User: A tryptophan on one strand stands out at this site on CutA, a divalent-cation tolerance protein from Gammaproteobacteria. How should I read the contacts a nanobody makes there?

Target sequence: MEKDHNYLLLLTTCPNMEVARALAQHLLENHLVACVNMLPHIHSMYLWQDQIMNDAEALLLFKTRREHYATIEQILSQKHPYDVPELIAIPIVTGLPRYLAWIDSVVMGKNQESHPKIGLHHEN

Starting nanobody: QVQLVESGGGLVQPGGRLRLSCAASGFTYPINMMQWYRQSPGTERELVAAIKLAEGITDYGDSVKGRFTISRDNAKTTVYLEMNSLKPEDTATYYCSATQGRSEYWGRGTQVTVSS

Predicted structure:
Amino acid sequence: MEKDHNYLLLLTTCPNMEVARALAQHLLENHLVACVNMLPHIHSMYLWQDQIMNDAEALLLFKTRREHYATIEQILSQKHPYDVPELIAIPIVTGLPRYLAWIDSVVMGKNQESHPKIGLHHEN
Amino acid sequence: QVQLVESGGGLVQPGGRLRLSCAASGFTYPINMMQWYRQSPGTERELVAAIKLAEGITDYGDSVKGRFTISRDNAKTTVYLEMNSLKPEDTATYYCSATQGRSEYWGRGTQVTVSS
């Protein structure tokens, strides 16, 4: 039954907690995720322009359903300050049934009544 | 050498307006986003407004929506914060920030004081 992986754990990193909180609040308010865990003090090492970089960041974990991935990706592409933000999805292969049902209750009921209109604005 | 220079802060009465500027210089690659943050003594820093420089897409904190407007002048690599209907709770040091790749850069801040 679980081979379709209807639930996702999404990961992204943010440069600071102010960005992390703003993004988390936006996704929660629009019922695109049921939960955001924020780890405020991670050390990131990565290659950039042939050098090893070191940054302090915040790690965000989102729990949601797979049908919201594309909308979340679009929101991050617009709101996230990084040129190429980390956004990867890990399938939740199983979980406590009442917990998974709770995710459904948060992210499925609201999306059927409204368009996800988000505080993204274009200025001319 | 990378620099962000804020200007336009000052003392203003409640209901007044101010325009902040942040000029960026010394960047050799495109800046993805510029942001305004603010912080009062004894409070956490908060994100006030952001703009993606290439697309012009804006975002605002809830406490300033409808009162503040961020805009850009890409020819000058400068962003502005138009602050209208100012309230005493808007009193803070306002910081400009720029993100290039994954690197964050910060200005020194400019003081805004809203008081009678």
């Amino acid at each position: 039954m679980e081979k379709d992986h209807n639930y996702l754990l999404l990961l992204t990193t943010c440069p600071n907690m102010e960005v992390a909180r703003a993004l988390a609040q936006h996704l929660l308010e629009n019922h695109l995720v049921a939960c955001v865990n924020m780890l405020p003090h991670i050390h990131s090492m990565y290659l950039w322009q042939d050098q090893i970089m070191n940054d302090a960041e915040a790690l965000l974990l989102f729990k949601t359903r797979r049908e919201h991935y594309a909308t979340i990706e679009q929101i991050l592409s617009q709101k996230h300050p990084y040129d190429v933000p980390e956004l990867i999805a890990i399938p939740i292969v199983t979980g406590l049934p009442r917990y998974l049902a709770w995710i459904d209750s948060v992210v499925m009921g609201k999306n059927q009544e409204s368009h996800p209109k988000i505080g993204l604005h274009h200025e001319n | 050498q990378v620099q962000l220079v804020e200007s336009g802060g000052g003392l203003v009465q409640p209901g007044g307006r101010l325009r902040l500027s942040c000029a960026a210089s010394g960047f050799t690659y495109p800046i993805n986003m510029m942001q305004w943050y603010r912080q009062s003594p004894g409070t956490e820093r908060e994100l006030v407004a952001a703009i993606k420089l290439a697309e012009g897409i804006t975002d605002y904190g809830d406490s300033v929506k409808g009162r503040f407007t961020i805009s850009r002048d890409n020819a000058k690599t400068t962003v502005y914060l138009e602050m209208n209907s100012l309230k005493p709770e808007d009193t803070a040091t306002y910081y400009c920030s720029a993100t290039q790749g994954r690197s964050e850069y910060w200005g020194r801040g400019t003081q805004v004081t809203v008081s009678s």

Expert: Every structure and binding outcome here is computed, with no assay behind it. Numbering runs sequentially along each chain, without an antibody scheme, and all substitutions are in the nanobody.

User: Does it bind better with asparagine 32 to glycine, isoleucine 57 to arginine and threonine 99 to asparagine?

Expert: No, the prediction is far worse. In CDR1, Gly32 loses hydrogen bonds to the backbone of target Pro81 and Tyr82. In CDR2, Arg57 gains one to the target's Ser77 backbone but leaves Leu120 and His122. In CDR3, Asn99 loses target Tyr82. A looser hold on the Pro81 loop may contribute.

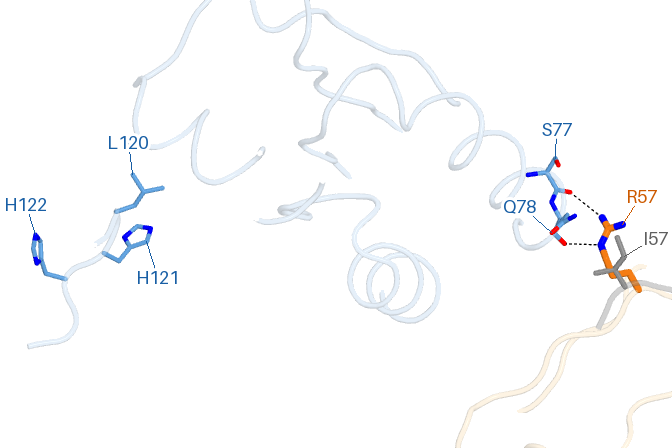
Isoleucine 57 to arginine near target Ser77, Gln78 and His122, with the old side chain gray, the new orange and target residues blue. The close-ups each come from a single predicted structure, whose polar contacts are dashed; the text follows the consensus of the predictions, so the two can differ.

User: With asparagine 32 to histidine and aspartate 59 to glutamine, would binding suffer?

Expert: Yes, severely in the prediction. No reliable pose emerges, so the new contacts are unknown. Histidine may crowd the target loop, while neutral glutamine cannot reproduce the salt bridge from CDR2's Asp59 to target Lys79.

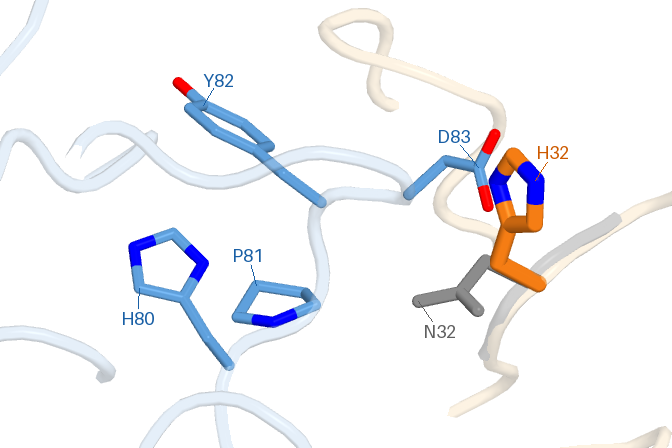
Asparagine 32 to histidine, overlaid on the earlier pose beside target Pro81, Tyr82 and Asp83.

User: Do threonine 58 to glutamine, aspartate 59 to arginine and arginine 102 to leucine reduce binding?

Expert: Yes, predicted binding falls sharply, and placement is uncertain. Thr58 in CDR2 hydrogen-bonds to the target's His121 backbone, but charge seems the likelier problem. Arg59 would face the similarly positive target Lys79, and Leu102 in CDR3 cannot keep arginine's salt bridge to target Glu57.

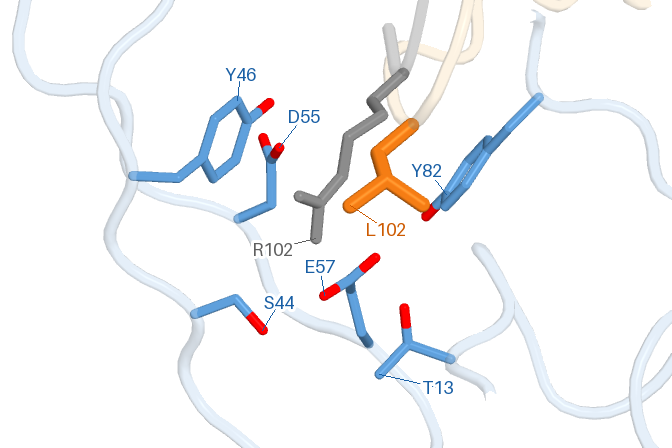
Arginine 102 to leucine, overlaid on the earlier pose near target Tyr46, Glu57 and Tyr82.

User: How does binding shift with isoleucine 57 to leucine, threonine 99 to valine and glycine 101 to phenylalanine?

Expert: It shifts upward in the prediction, making this candidate the running best. In CDR3, Phe101 retains glycine's backbone hydrogen bond to target Asp83 and adds packing against Tyr46, Trp48 and Val84. Val99 keeps target Pro81 and Tyr82, Leu57 loses target Leu120, and the nanobody's Tyr29 now meets target Trp48. Covering that aromatic patch plausibly helps, though no substitution is isolated.

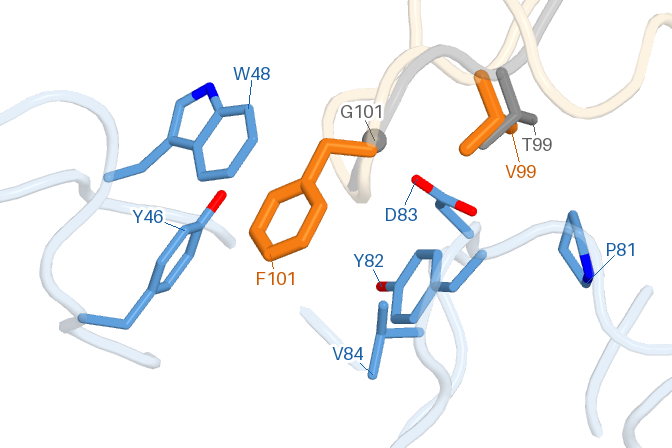
Glycine 101 to phenylalanine and threonine 99 to valine, with target Tyr46, Trp48, Pro81 and Val84.

User: After glycine 56 to proline, phenylalanine 101 to leucine and arginine 102 to proline, how well does it bind?

Expert: Probably far less well, with no dependable pose. Proline restricts the backbone, which could disturb Gly56's hydrogen bond from CDR2 to target Glu123. Pro102 also removes the charge facing target Glu57, and Leu101 offers the aromatic patch no ring.

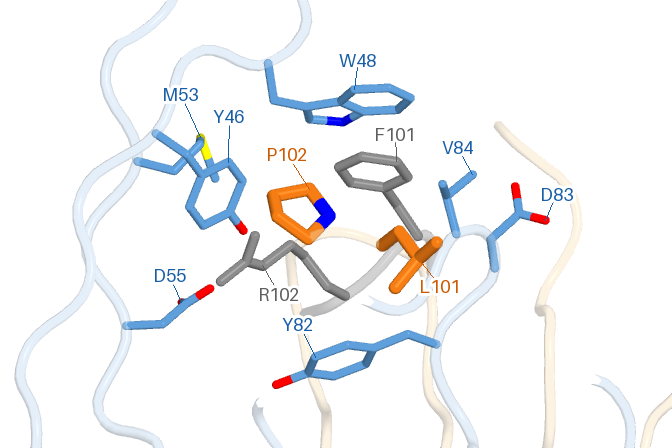
Phenylalanine 101 to leucine and arginine 102 to proline, overlaid on the earlier pose by target Tyr46, Trp48 and Tyr82.

User: If the running best acquires methionine 33 to phenylalanine, aspartate 59 to tyrosine and phenylalanine 101 to isoleucine, which way does binding move?

Expert: Steeply downward, most likely, and the complex cannot be modelled with confidence. Flexible Met33 in CDR1 rests on target Pro81, where a rigid ring may fit poorly. Tyr59 has no charge for target Lys79, and Ile101 lacks phenylalanine's flat face.

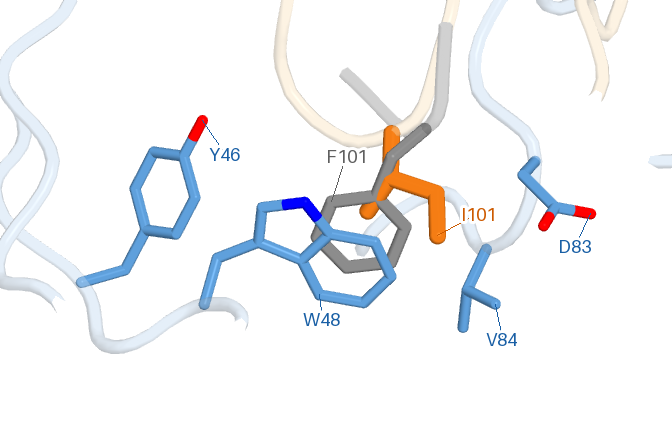
Phenylalanine 101 to isoleucine, overlaid on the earlier pose near target Tyr46, Trp48 and Val84.

User: Is binding better with isoleucine 51 to threonine and glutamate 104 to leucine?

Expert: No, it is predicted to be worse. Thr51 in CDR2 gives up isoleucine's contact with target Glu123. Leu104 in CDR3 still touches target Pro15, but its hydrocarbon side chain cannot hydrogen-bond to Asn16 as glutamate does. Either loss could matter.

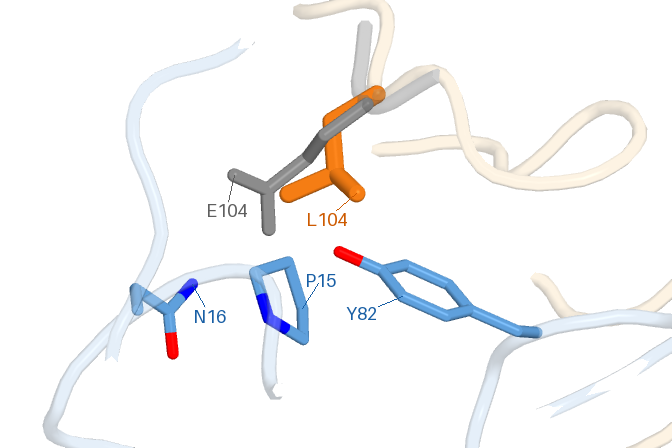
Glutamate 104 to leucine beside target Pro15 and Asn16.

User: Would binding suffer from tyrosine 29 to glutamine, aspartate 59 to glycine and phenylalanine 101 to tryptophan?

Expert: Yes, the predicted loss is large. Gln29 in CDR1 no longer reaches target Trp48, and Gly59 forfeits the bridge to target Lys79. Trp101 keeps the backbone bond and packs against target Trp48, Asp83 and Val84, but misses Tyr46, so a bigger ring need not cover the patch better.

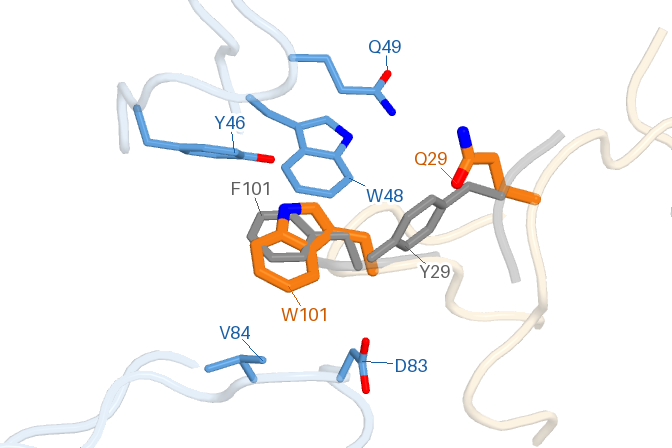
Phenylalanine 101 to tryptophan and tyrosine 29 to glutamine around target Tyr46, Trp48 and Asp83.

User: Do lysine 52 to tyrosine, aspartate 59 to glutamate and arginine 102 to alanine weaken binding?

Expert: Yes, greatly, according to a prediction that yields no trustworthy pose. Tyr52 in CDR2 may be unable to copy lysine's hydrogen bond to the target's Ser77 backbone. Ala102 is too short for arginine's contacts with target Tyr46, Tyr82 and Glu57. Glu59 preserves the charge, but its effect is masked by the others.

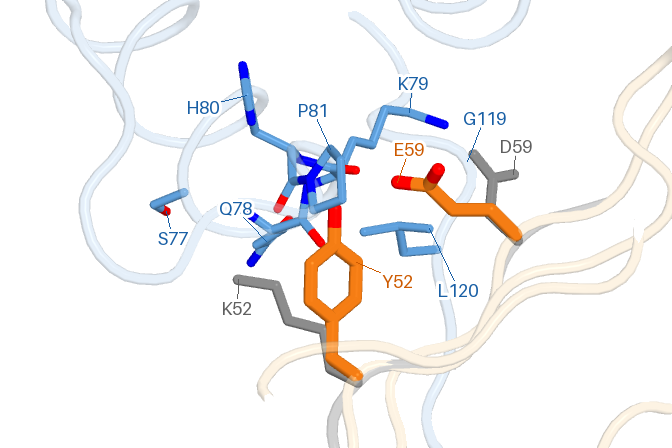
Lysine 52 to tyrosine and aspartate 59 to glutamate, overlaid on the earlier pose near target Ser77, Gln78 and Lys79.

User: What shift, if any, comes with aspartate 59 to leucine, phenylalanine 101 to valine and arginine 102 to tyrosine?

Expert: A large predicted shift downward, with the binding position unresolved. The charges that pair with target Lys79 and Glu57 both disappear, and valine probably cannot span the aromatic patch.

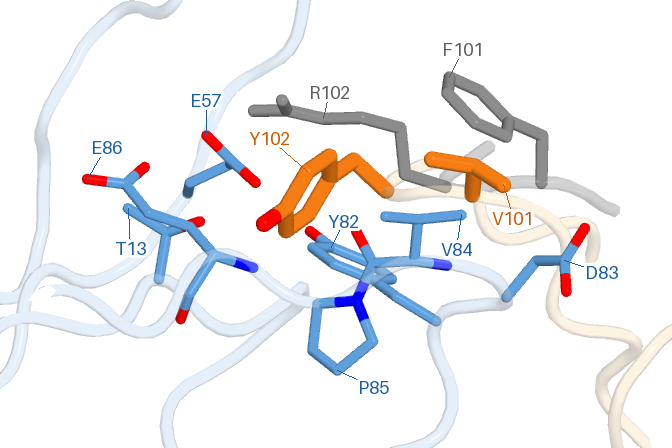
Phenylalanine 101 to valine and arginine 102 to tyrosine, overlaid on the earlier pose by target Glu57, Tyr82 and Val84.

User: How well does it bind after lysine 52 to arginine, glutamate 55 to arginine and leucine 57 to arginine?

Expert: Probably less well than before. Arg52 actually extends its hydrogen bonding from the target's Ser77 backbone to those of Gln78 and His80. However, Arg57 loses target His122, and Arg55 loses glutamate's faint touch there. Concentrating positive charge in CDR2 near target Lys79 may offset the added bonds.

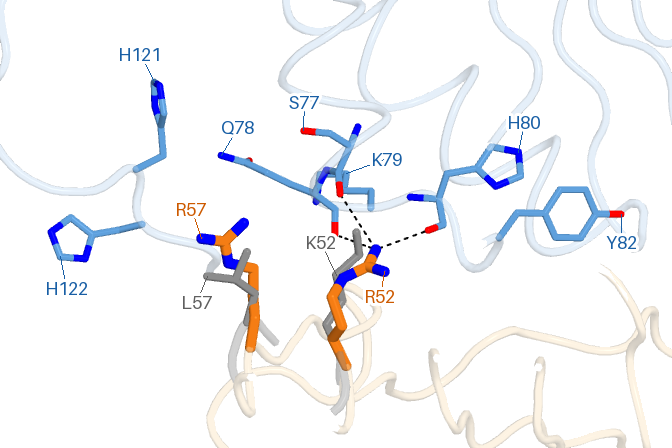
Lysine 52 to arginine and leucine 57 to arginine, with target Ser77, Gln78, His80 and His122.

User: Suppose the running best takes tyrosine 29 to serine, asparagine 32 to valine and arginine 102 to lysine. Where does binding go?

Expert: Far downward, most likely. Lys102 preserves arginine's packing and its bridge to target Glu57, so the visible losses lie in CDR1. Ser29 only grazes target Trp48, and Val32 touches target Asp83 but loses the hydrogen bonds to the loop backbone.

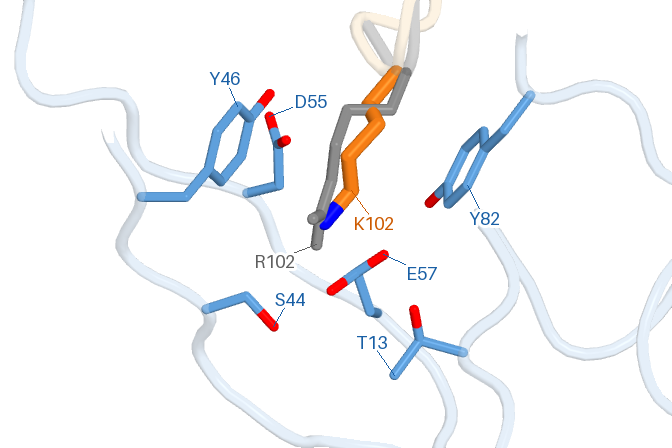
Arginine 102 to lysine among target Tyr46, Glu57 and Tyr82.

User: Does it bind better with glutamate 55 to leucine, phenylalanine 101 to histidine and glutamate 104 to tyrosine?

Expert: No, much worse by prediction. The smaller, more polar His101 keeps target Trp48 and the backbone bond but loses Tyr46 and Val84. Tyr104 trades its hydrogen bond to target Asn16 for packing on Pro81, and Leu55 has no stable partner. The nanobody's Tyr29, Asn32 and Val99 also shed contacts, which a new bridge from its Arg102 to target Asp55 apparently cannot offset.

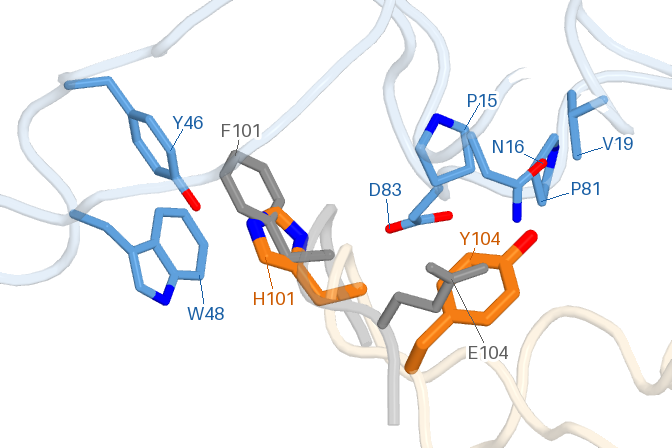
Phenylalanine 101 to histidine and glutamate 104 to tyrosine, with target Asn16, Tyr46, Trp48 and Pro81.

User: If asparagine 32 to serine and leucine 57 to phenylalanine were made, would binding suffer?

Expert: No, it is predicted to improve, and this candidate becomes the running best. Ser32 keeps the hydrogen bond to the target's Pro81 backbone while dropping that to Tyr82. Phe57 lies against target Gln78 and Lys79, leaving His122. The nanobody's Lys52 gains a bond to the target's His80 backbone, and its Gln100 meets target Trp48. The pair may seat the loops more snugly, but their shares cannot be separated.

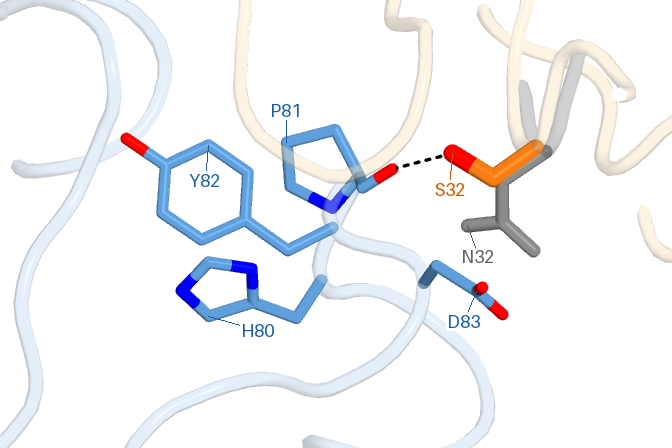
Asparagine 32 to serine beside target Pro81, Tyr82 and Asp83.

User: Is binding reduced by glutamine 35 to asparagine, phenylalanine 57 to isoleucine and valine 99 to isoleucine?

Expert: Yes, the prediction is lower. Ile57 loses target Lys79, and the shorter Asn35 in CDR1 loses light contact with target Val19 and Pro81. Ile99 adds target Pro15 and the nanobody's Ser103 bonds to target Asp55, while framework Tyr37 stops packing against target Asn16. These mixed changes give no clear cause.

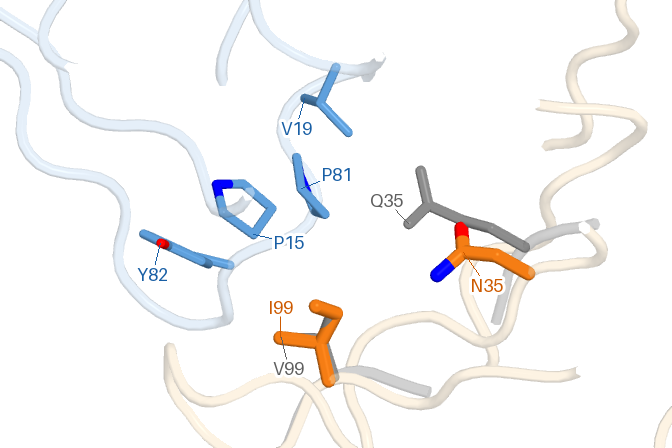
Valine 99 to isoleucine and glutamine 35 to asparagine near target Pro15, Val19 and Pro81.

User: How does binding shift with tyrosine 29 to threonine and methionine 33 to tryptophan?

Expert: Sharply downward in the prediction, without a convincing pose. Tyr29 in the running best packs against target Trp48 and hydrogen-bonds to Asp83, and threonine is probably too short to do both. Trp33 may crowd target Pro81.

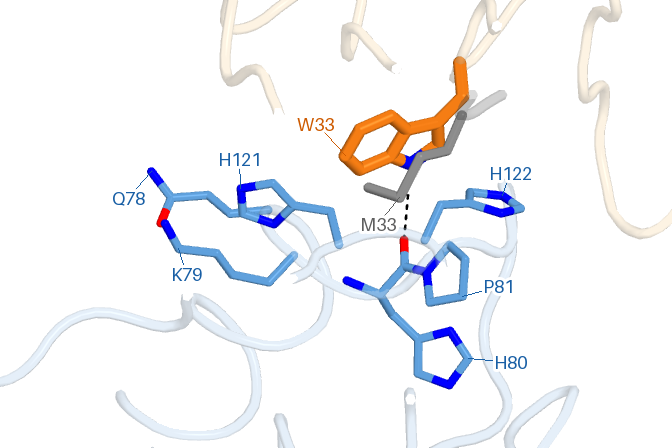
Methionine 33 to tryptophan near target Lys79, His80 and Pro81.

User: After serine 32 to leucine, lysine 52 to arginine and phenylalanine 57 to lysine, how does it fare?

Expert: It probably binds far less well, and its placement is unreliable. Leu32 has no hydroxyl for the target's Pro81 backbone, and Lys57 would put a positive charge beside target Lys79. Arg52 can form backbone bonds in an earlier candidate, so it is a less obvious suspect.

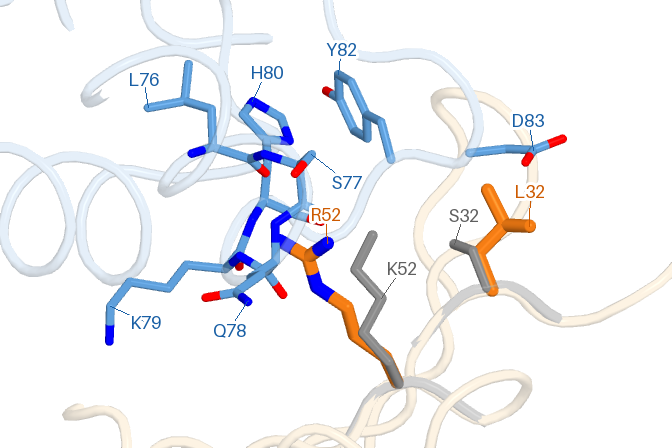
Lysine 52 to arginine and serine 32 to leucine, overlaid on the earlier pose by target Ser77, His80 and Asp83.

User: With aspartate 59 to tyrosine, glutamine 100 to methionine and arginine 102 to leucine, which way would binding move?

Expert: Strongly downward, most likely, with no firm pose. Met100 in CDR3 might still lie against target Trp48 as glutamine does, but the salt bridges to target Lys79 and Glu57 become impossible.

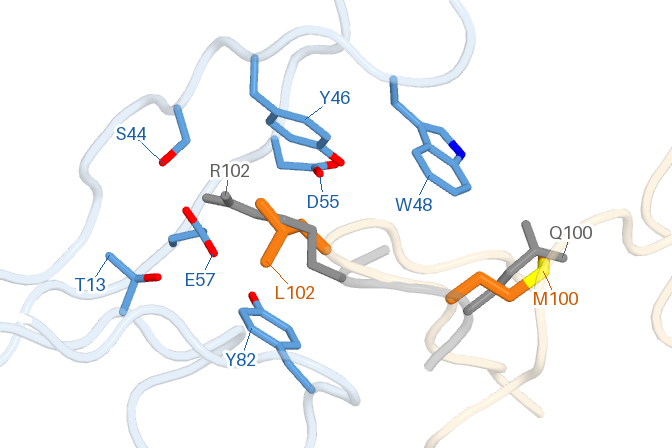
Arginine 102 to leucine and glutamine 100 to methionine near target Trp48, Glu57 and Tyr82.

User: Which design is best overall, and what does this target want?

Expert: The best carries asparagine 32 to serine, isoleucine 57 to phenylalanine, threonine 99 to valine and glycine 101 to phenylalanine. It is predicted to bind far better than the start, with a confidently modelled interface.

Its sequence: QVQLVESGGGLVQPGGRLRLSCAASGFTYPISMMQWYRQSPGTERELVAAIKLAEGFTDYGDSVKGRFTISRDNAKTTVYLEMNSLKPEDTATYYCSAVQFRSEYWGRGTQVTVSS

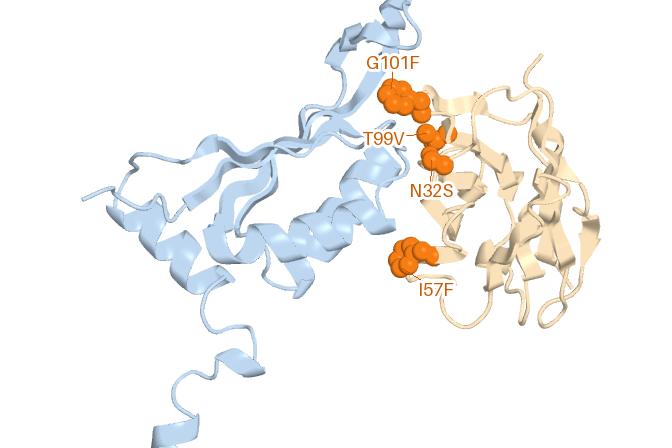
The whole final complex, with the target pale blue, the nanobody pale orange and side chains differing from the start as orange spheres.

The predictions favor covering the target's Tyr46, Trp48 and Val84 with Phe101, supported at Trp48 by the nanobody's Tyr29 and Gln100. Against the target's Pro81 loop, they favor a small hydrogen-bonding side chain at 32, flexible methionine at 33 and compact valine at 99. Phe57 suits the target's Gln78 and Lys79, with Lys52 bonding to the nearby backbone.

The favored designs also keep complementary polar pairs: Asp59 with target Lys79, Arg102 with target Glu57, framework Arg45 with target Glu18, and Tyr37 and Glu104 with target Asn16. Because substitutions come in groups, individual preferences remain inferences. The predictions argue against replacing Asp59 or Arg102, shrinking Tyr29, adding bulk at 32 or 33, placing positive charge at 57, or exchanging Phe101 for an aliphatic side chain, histidine or tryptophan.